# Mutating a minibinder against a BlaI family transcriptional regulator

The target is a bacterial BlaI family transcriptional regulator.

Target sequence: MAKSKLLPLAEGQLEIMEIVWKGGEVTVGEVWKALSARRRVARNTVQTTLQRLKEQGWLHSRTDSHAHRYRAAVPREATVRNMLRRLVDVVFSGSTEGLLAALLDRRTVSPEEAARIRTLIDRAERKRP

Starting binder sequence: MRMSKAAKADVRNLAKWVREGDDEVLDLFMDVLGLKLSPDERREAIRAFRRAFAAMGRRVDDDDDDDD

Predicted starting complex, target first:
């Protein structure tokens, strides 16, 4: 399956994917139980969401004798890389400097810390093969 | 800077993971940027980026409230 073409996960979908990534292979009941420990959610909503994630290419499923089991089709690492790449490419037009400026804003880090990080990045870029 | 709903969702998800102490997200970020840092430089960068991602997530949440 083409993993790089997946659209961003909504917050509720991400929460379910985290349960799947942690559990490896899970049933609807296991996901529902994990979510119910934190917030109210209908079991049918979980079932529908898992099926949608499968249809979108995020999950594979199999059925053994009494249970429908889901596992991740897309690893967590690939998901994170795709989010970061899209952020750089789409939001900052491929500009790592623009991304760094937004991340190292004065409201978040001290000017001294920002300057130090930019220096580290400049050194690393000059040393790249 | 104006972000689409998809980009805002990505920022929220990344910020959430960083808040939860997931250093893998920050390691992957440095990989995406092509940075090769010493262990000391890496630790310094992680601390700064952790705070920056958290702040960016808050700014995205504030923008959502205004857009409603």
């Amino acid at each position: 399956m083409a993993k790089s073409k997946l659209l961003p996960l909504a917050e509720g979908q991400l929460e379910i994917m985290e349960i799947v990534w942690k559990g490896g292979e899970v049933t609807v009941g296991e996901v529902w139980k994990a979510l119910s420990a934190r917030r109210r959610v209908a079991r049918n909503t979980v079932q529908t969401t898992l099926q949608r994630l499968k249809e979108q290419g995020w999950l594979h499923s199999r059925t053994d004798s009494h249970a429908h089991r889901y596992r991740a089709a897309v690893p967590r690492e690939a998901t994170v890389r795709n989010m970061l790449r899209r952020l750089v490419d789409v939001v900052f037009s491929g500009s790592t400097e623009g991304l760094l400026a937004a991340l190292l804003d004065r409201r978040t880090v001290s000017p001294e810390e920002a300057a130090r990080i930019r220096t580290l990045i400049d050194r690393a870029e000059r040393k790249r093969p | 800077m104006r972000m689409s709903k998809a980009a805002k969702a990505d920022v929220r998800n990344l910020a959430k993971w960083v808040r939860e102490g997931d250093d893998e997200v920050l390691d992957l970020f440095m990989d995406v940027l092509g940075l090769k840092l010493s262990p000391d430089e890496r630790r310094e960068a992680i601390r700064a980026f952790r705070r920056a991602f958290a702040a960016m997530g808050r700014r995205v949440d504030d923008d959502d409230d205004d857009d409603d």

Every structure and binding effect here is computed rather than measured.

## Trial 1: Ala9Leu and Asp61Arg

Ala9Leu with Asp61Arg improves predicted binding, and the pair becomes the running best. In binder helix 1, Ala9 only grazes target Leu9, whereas the larger leucine rests against target Pro8. Position 61, in helix 3, has no steady contact either way, and the binder's N-terminus lets go of target Val91 and Phe92. The new nonpolar contact is a plausible source of the gain, though neither mutation is tested alone.

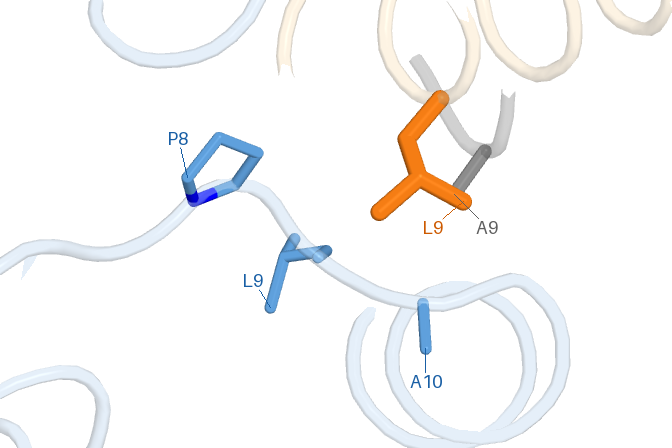
Ala9Leu beside target Pro8, Leu9 and Ala10, with the old side chain gray, the new one orange and target residues blue. Only one of the repeated predictions is pictured each time, with dashes for its possible hydrogen bonds; the text counts only contacts that most of the models share.

## Trial 2: Met1Leu and Glu44Leu

Met1Leu and Glu44Leu leave predicted binding essentially unchanged, so the running best stands. Binder Met1 lies against target Gly98 and Leu99, while its replacement merely brushes Ala102. In helix 3, Leu44 gives up the glutamate's salt bridge to target Arg116 but spreads across Glu113, Arg116 and Ile117. The extra packing may roughly offset the losses.

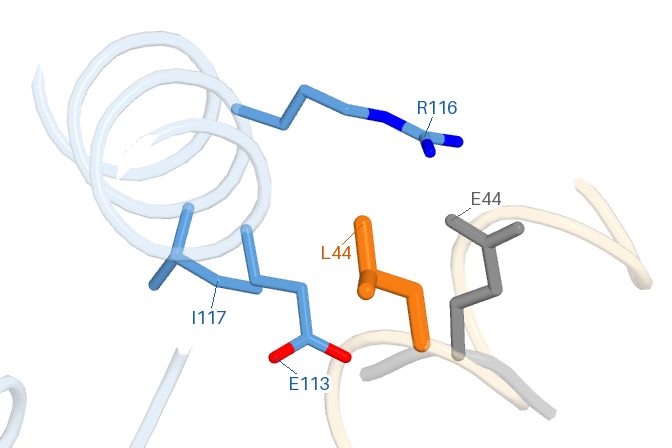
Glu44Leu with target Glu113, Arg116 and Ile117.

## Trial 3: Asp10Ala

Asp10Ala makes predicted binding much weaker and is dropped. From binder helix 1, Asp10 sits against target Met83 and forms a salt bridge with Arg86. Alanine has no charge to offer and hardly reaches the methionine. The binder also shifts on the target, which suggests that the aspartate helps hold it in position.

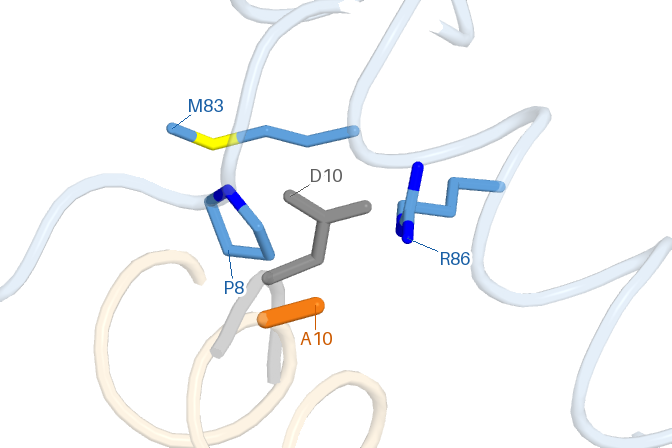
Asp10Ala with target Pro8, Met83 and Arg86.

## Trial 4: Asp10Trp and Phe49Asn

With Asp10Trp and Phe49Asn, predicted binding is sharply reduced, and neither is kept. The binder cannot be placed reliably, so its new contacts are unknown. Tryptophan removes the charge that pairs with target Arg86, while asparagine replaces the helix 3 ring that covers target Ile117 with a small polar group. Either could contribute.

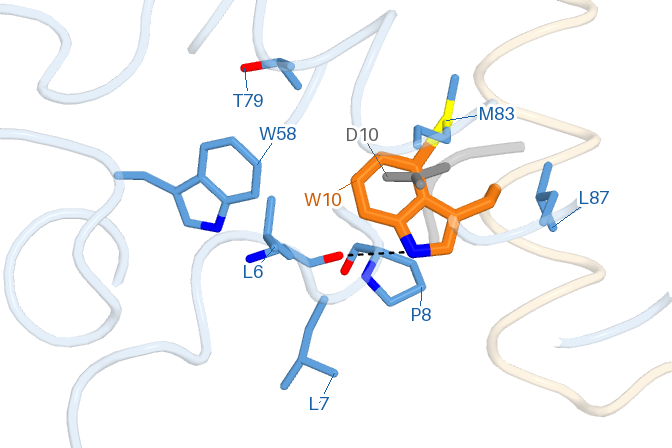
Asp10Trp among target residues including Pro8, Trp58, Met83 and Leu87.

## Trial 5: Ala52Lys

Ala52Lys greatly reduces predicted binding, leaving the running best in place. Both side chains touch target Leu103 from binder helix 3, but with lysine the binder moves and loses contacts elsewhere, including its Lys16 salt bridge to target Glu18. A long, charged side chain probably fits poorly where a methyl group meets a hydrophobic surface.

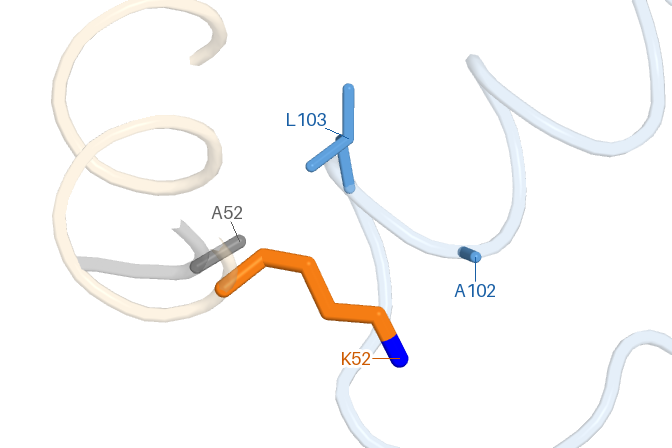
Ala52Lys near target Ala102 and Leu103, with the old binder superimposed on the new pose.

## Trial 6: Ala7Glu, Trp17Leu and Glu44Leu

Ala7Glu, Trp17Leu and Glu44Leu together give stronger predicted binding, and all three join the running best. In binder helix 1, Glu7 reaches target Val90, where alanine had no lasting contact. Binder Trp17 spans target Leu14, Glu18, Arg76, Val80 and Met83 and hydrogen bonds to Glu18, but leucine retains only Leu14. Binder Leu44 again trades a salt bridge for broader packing.

The credit cannot be divided among them. Still, the tryptophan proves replaceable in this combination, so a residue with many neighbors is not necessarily essential.

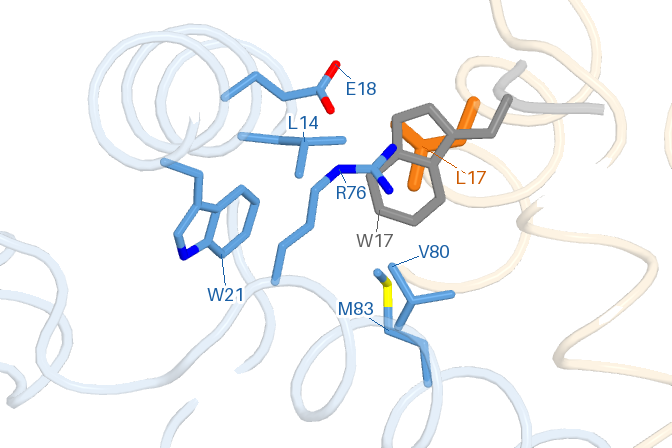
Trp17Leu with target Leu14, Glu18, Trp21, Arg76, Val80 and Met83.

## Trial 7: Leu17Ile and Leu28Ile

After Leu17Ile and Leu28Ile, predicted binding is far weaker, so both leucines stay. Each isoleucine actually touches more of the target: position 17 adds Val80 and Met83, and position 28, in helix 2, adds Leu84 to Glu77, Val80 and Arg81. However, binder Glu24 loses its salt bridge to target Arg76, and binder Arg51 its hydrogen bond to the backbone of target Thr108. Isoleucine branches closer to the main chain, which may alter how the helices settle.

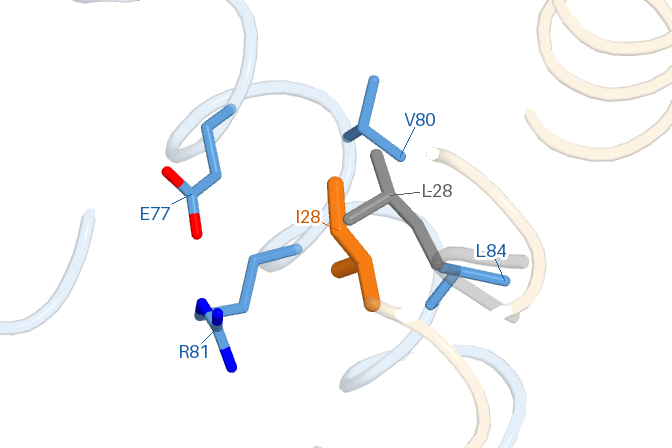
Leu28Ile with target Glu77, Val80, Arg81 and Leu84.

## Trial 8: Glu7Trp, Leu37Phe and Leu44Asp

Glu7Trp, Leu37Phe and Leu44Asp leave predicted binding about the same and are not carried forward. Binder Trp7 extends from target Val90 to Val91, and Phe37, in a binder loop, from target Leu120 to Ala124. Binder Asp44 restores the salt bridge to target Arg116 but leaves Glu113 and Ile117. Helix 2 meanwhile loses touch with target Val88, so gains and losses may cancel.

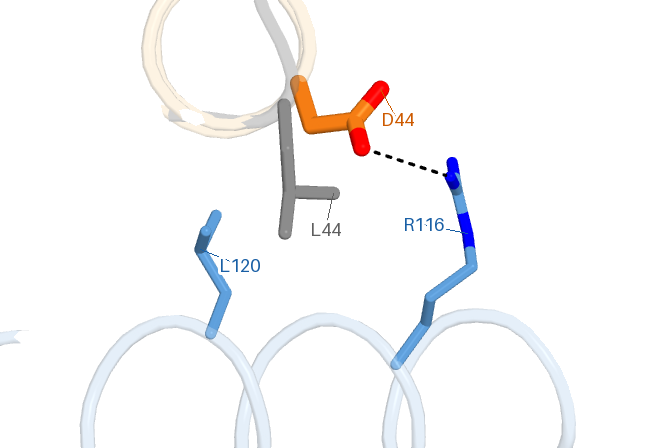
Leu44Asp near target Arg116 and Leu120, with the old binder overlaid on the new pose.

## Trial 9: Ala48Val

Ala48Val improves predicted binding and enters the running best. The alanine in binder helix 3 only skims target Leu104, Val109 and Ile117, while valine nestles against Val109, Glu113 and Ile117. Binder Lys36 also gains a backbone hydrogen bond with target Arg123. Here the gain belongs to a single mutation, probably because a slightly larger nonpolar side chain fills space that alanine leaves open.

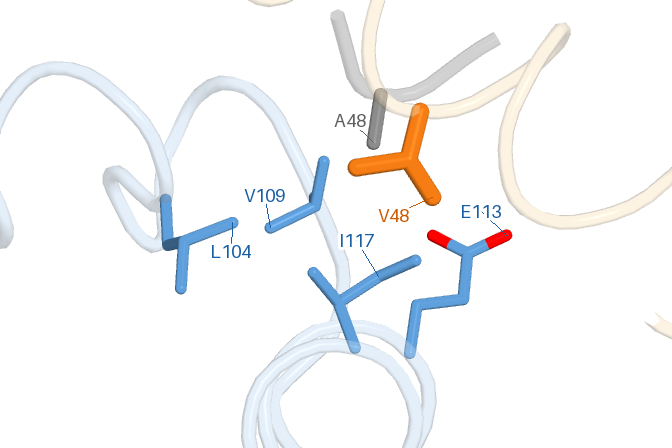
Ala48Val with target Leu104, Val109, Glu113 and Ile117.

## Trial 10: Asp10Ala

Asp10Ala, now made in the updated running best, reduces predicted binding and is discarded. The contact with target Met83 and the salt bridge to Arg86 both vanish. The penalty is smaller than in trial 3, but aspartate is preferred in both backgrounds.

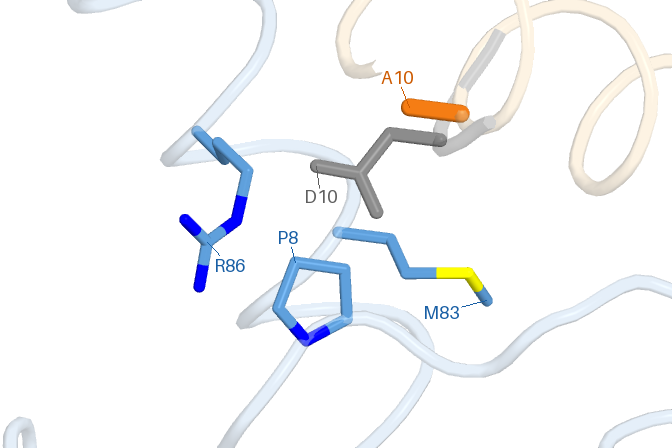
Asp10Ala beside target Pro8, Met83 and Arg86.

## Trial 11: Arg12Lys and Asp63Glu

With Arg12Lys and Asp63Glu, predicted binding is effectively unchanged, as is the running best. Arg12 in binder helix 1 forms a salt bridge with target Glu11 that lysine does not maintain, despite having the same charge. Position 63 makes no consistent contact in either form. This bridge seems to matter less than the one made by binder Asp10.

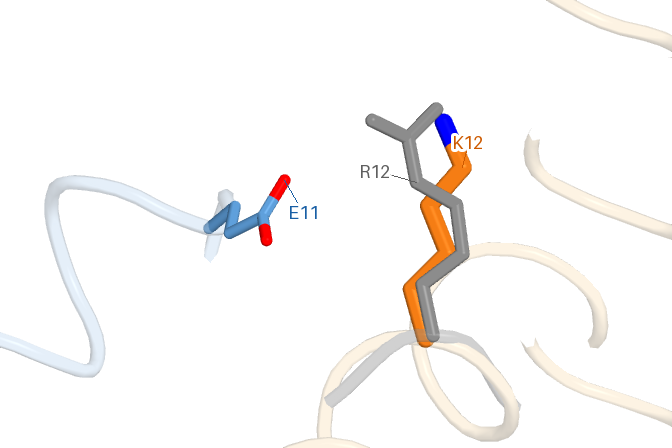
Arg12Lys with target Glu11.

## Trial 12: Arg12Ile and Arg51Pro

Arg12Ile and Arg51Pro make no appreciable difference to predicted binding and are not adopted. Binder Ile12 touches target Glu11 without pairing charges, and Pro51 abandons the salt bridge from helix 3 to target Glu113. Both bridges therefore look dispensable. Proline usually disrupts a helix, and the contacts do not explain why it is tolerated here.

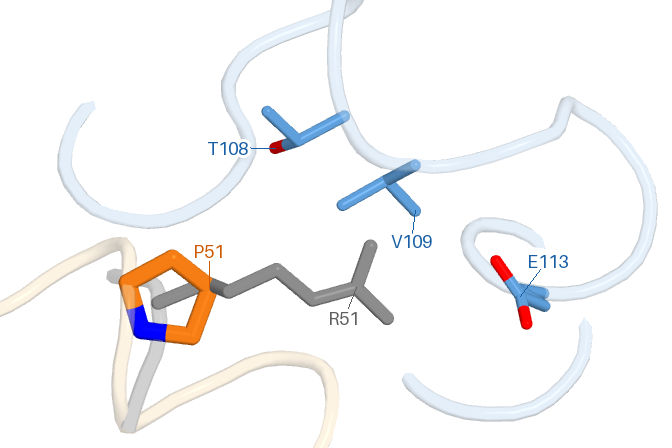
Arg51Pro with target Thr108, Val109 and Glu113.

## Trial 13: Leu9Lys, Ala45Leu and Asp66Ala

Leu9Lys, Ala45Leu and Asp66Ala weaken predicted binding, and none is kept. Binder Lys9 still lies against target Pro8, and position 66 remains without a steady partner. In helix 3, Leu45 presses on target Ile117, which alanine scarcely reaches, but binder Leu44 and Phe49 both lose that same residue. The leucine may be crowding out its neighbors, although the other mutations could share the blame.

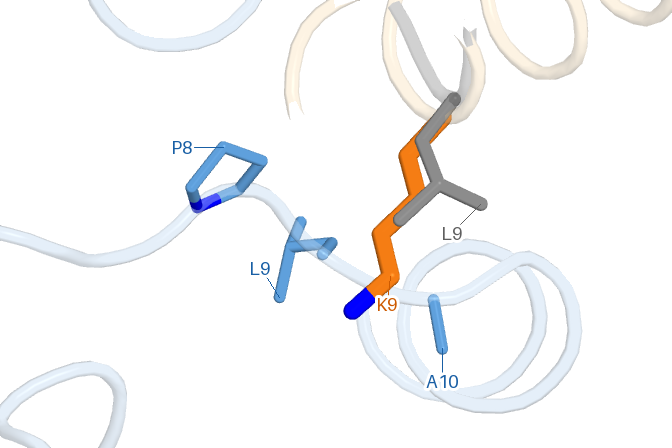
Leu9Lys with target Pro8, Leu9 and Ala10.

## Trial 14: Ala45Leu and Ala54Ile

Pairing Ala45Leu with Ala54Ile reduces predicted binding, so the running best holds. Position 54 does not engage the target before or after. Binder Leu45 again meets target Ile117, while binder Phe49 moves from there to target Leu103 and binder Leu35 parts from target Leu120. The recurring pattern supports crowding at position 45.

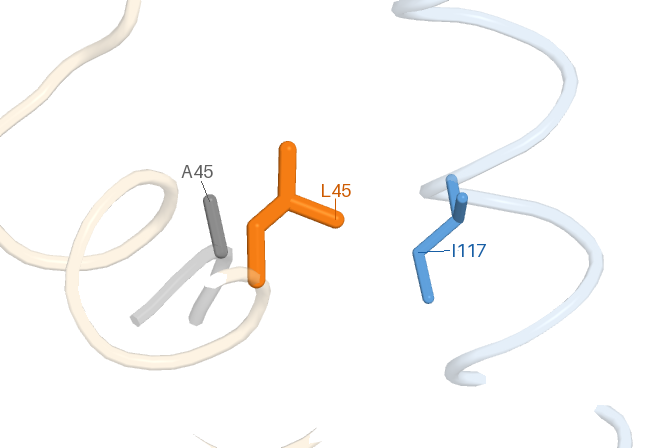
Ala45Leu with target Ile117.

## Trial 15: Ala45Leu and Ala55Arg

Ala45Leu with Ala55Arg gives much weaker predicted binding, and the pair is set aside. Binder Leu45 once more takes over target Ile117 from binder Phe49. Farther along helix 3, Ala55 lightly touches target Thr108, whereas arginine lies against target Arg107. Repulsion between those positive charges could explain why this loss exceeds the previous two.

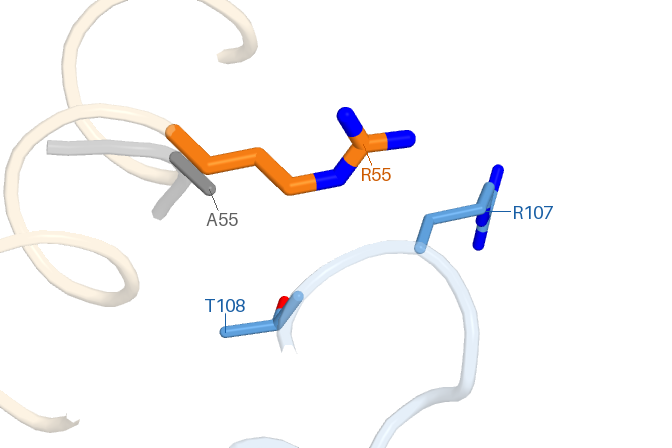
Ala55Arg with target Arg107 and Thr108.

## Trial 16: Asp10Gly, Asn13Ser and Leu35Asn

Asp10Gly, Asn13Ser and Leu35Asn reduce predicted binding by a wide margin and are rejected. No dependable arrangement of the complex emerges, so only the old contacts offer clues. Glycine removes the partner of target Arg86 and may loosen helix 1. Serine shortens a side chain that touches target Leu14 and hydrogen bonds to the backbone of target Leu9. Asparagine makes the loop residue facing target Leu120 and Ile121 polar. These effects cannot be separated.

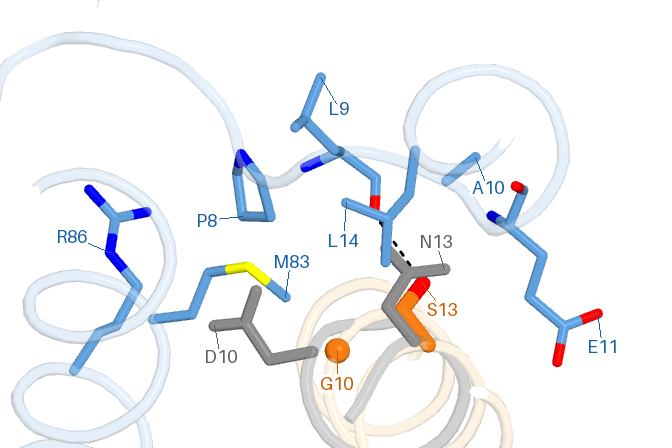
Asn13Ser and Asp10Gly among target residues including Leu9, Leu14, Met83 and Arg86.

## The final design

The overall best is the design from trial 9, carrying Ala7Glu, Ala9Leu, Trp17Leu, Glu44Leu, Ala48Val and Asp61Arg. Its predicted binding is much stronger than the starting binder's, and its interface is modelled with confidence.

Final binder sequence: MRMSKAEKLDVRNLAKLVREGDDEVLDLFMDVLGLKLSPDERRLAIRVFRRAFAAMGRRVRDDDDDDD

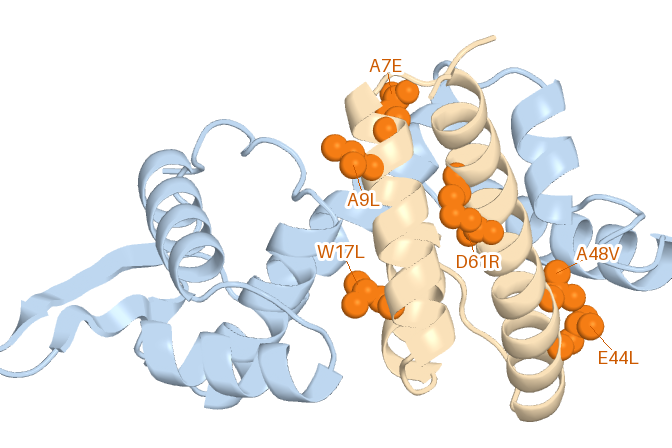
The final complex, with the target pale blue, the binder pale orange and side chains that differ from the start as orange spheres.

## What this target wants from a binder

In binder helix 1, the predictions favor aspartate at position 10, facing target Met83 and Arg86. Asn13 supplies a hydrogen bond to the target backbone, and leucines at 9, 14 and 17 provide nonpolar contact. Binder Glu7, Leu9 and Leu17 are favored only as parts of combinations.

Binder helix 2 and the following loop present a hydrophobic face. Val25, Leu28, Phe29, Val32 and Leu33 cover the target stripe of Val80, Leu84 and Val88, while binder Leu35 and Leu37 meet target Leu120. Alongside, binder Glu24 and Asp31 pair with target Arg76 and Arg81. These roles rest mostly on the modelled structure, since none of these positions is mutated alone.

In binder helix 3, the predictions favor closely matched sizes: valine at 48 and phenylalanine at 49 against target Ile117, with alanine kept at 45 and 52. Positions 44 and 51 appear more permissive, as does 12 in helix 1.

The predictions most directly disfavor replacing binder Asp10 with alanine or putting lysine at 52. On the evidence of combined mutations, they also argue against leucine at 45, paired isoleucines at 17 and 28, and arginine at 55 beside target Arg107. Added bulk tends to be favored only when it fills a gap and leaves neighboring contacts largely intact.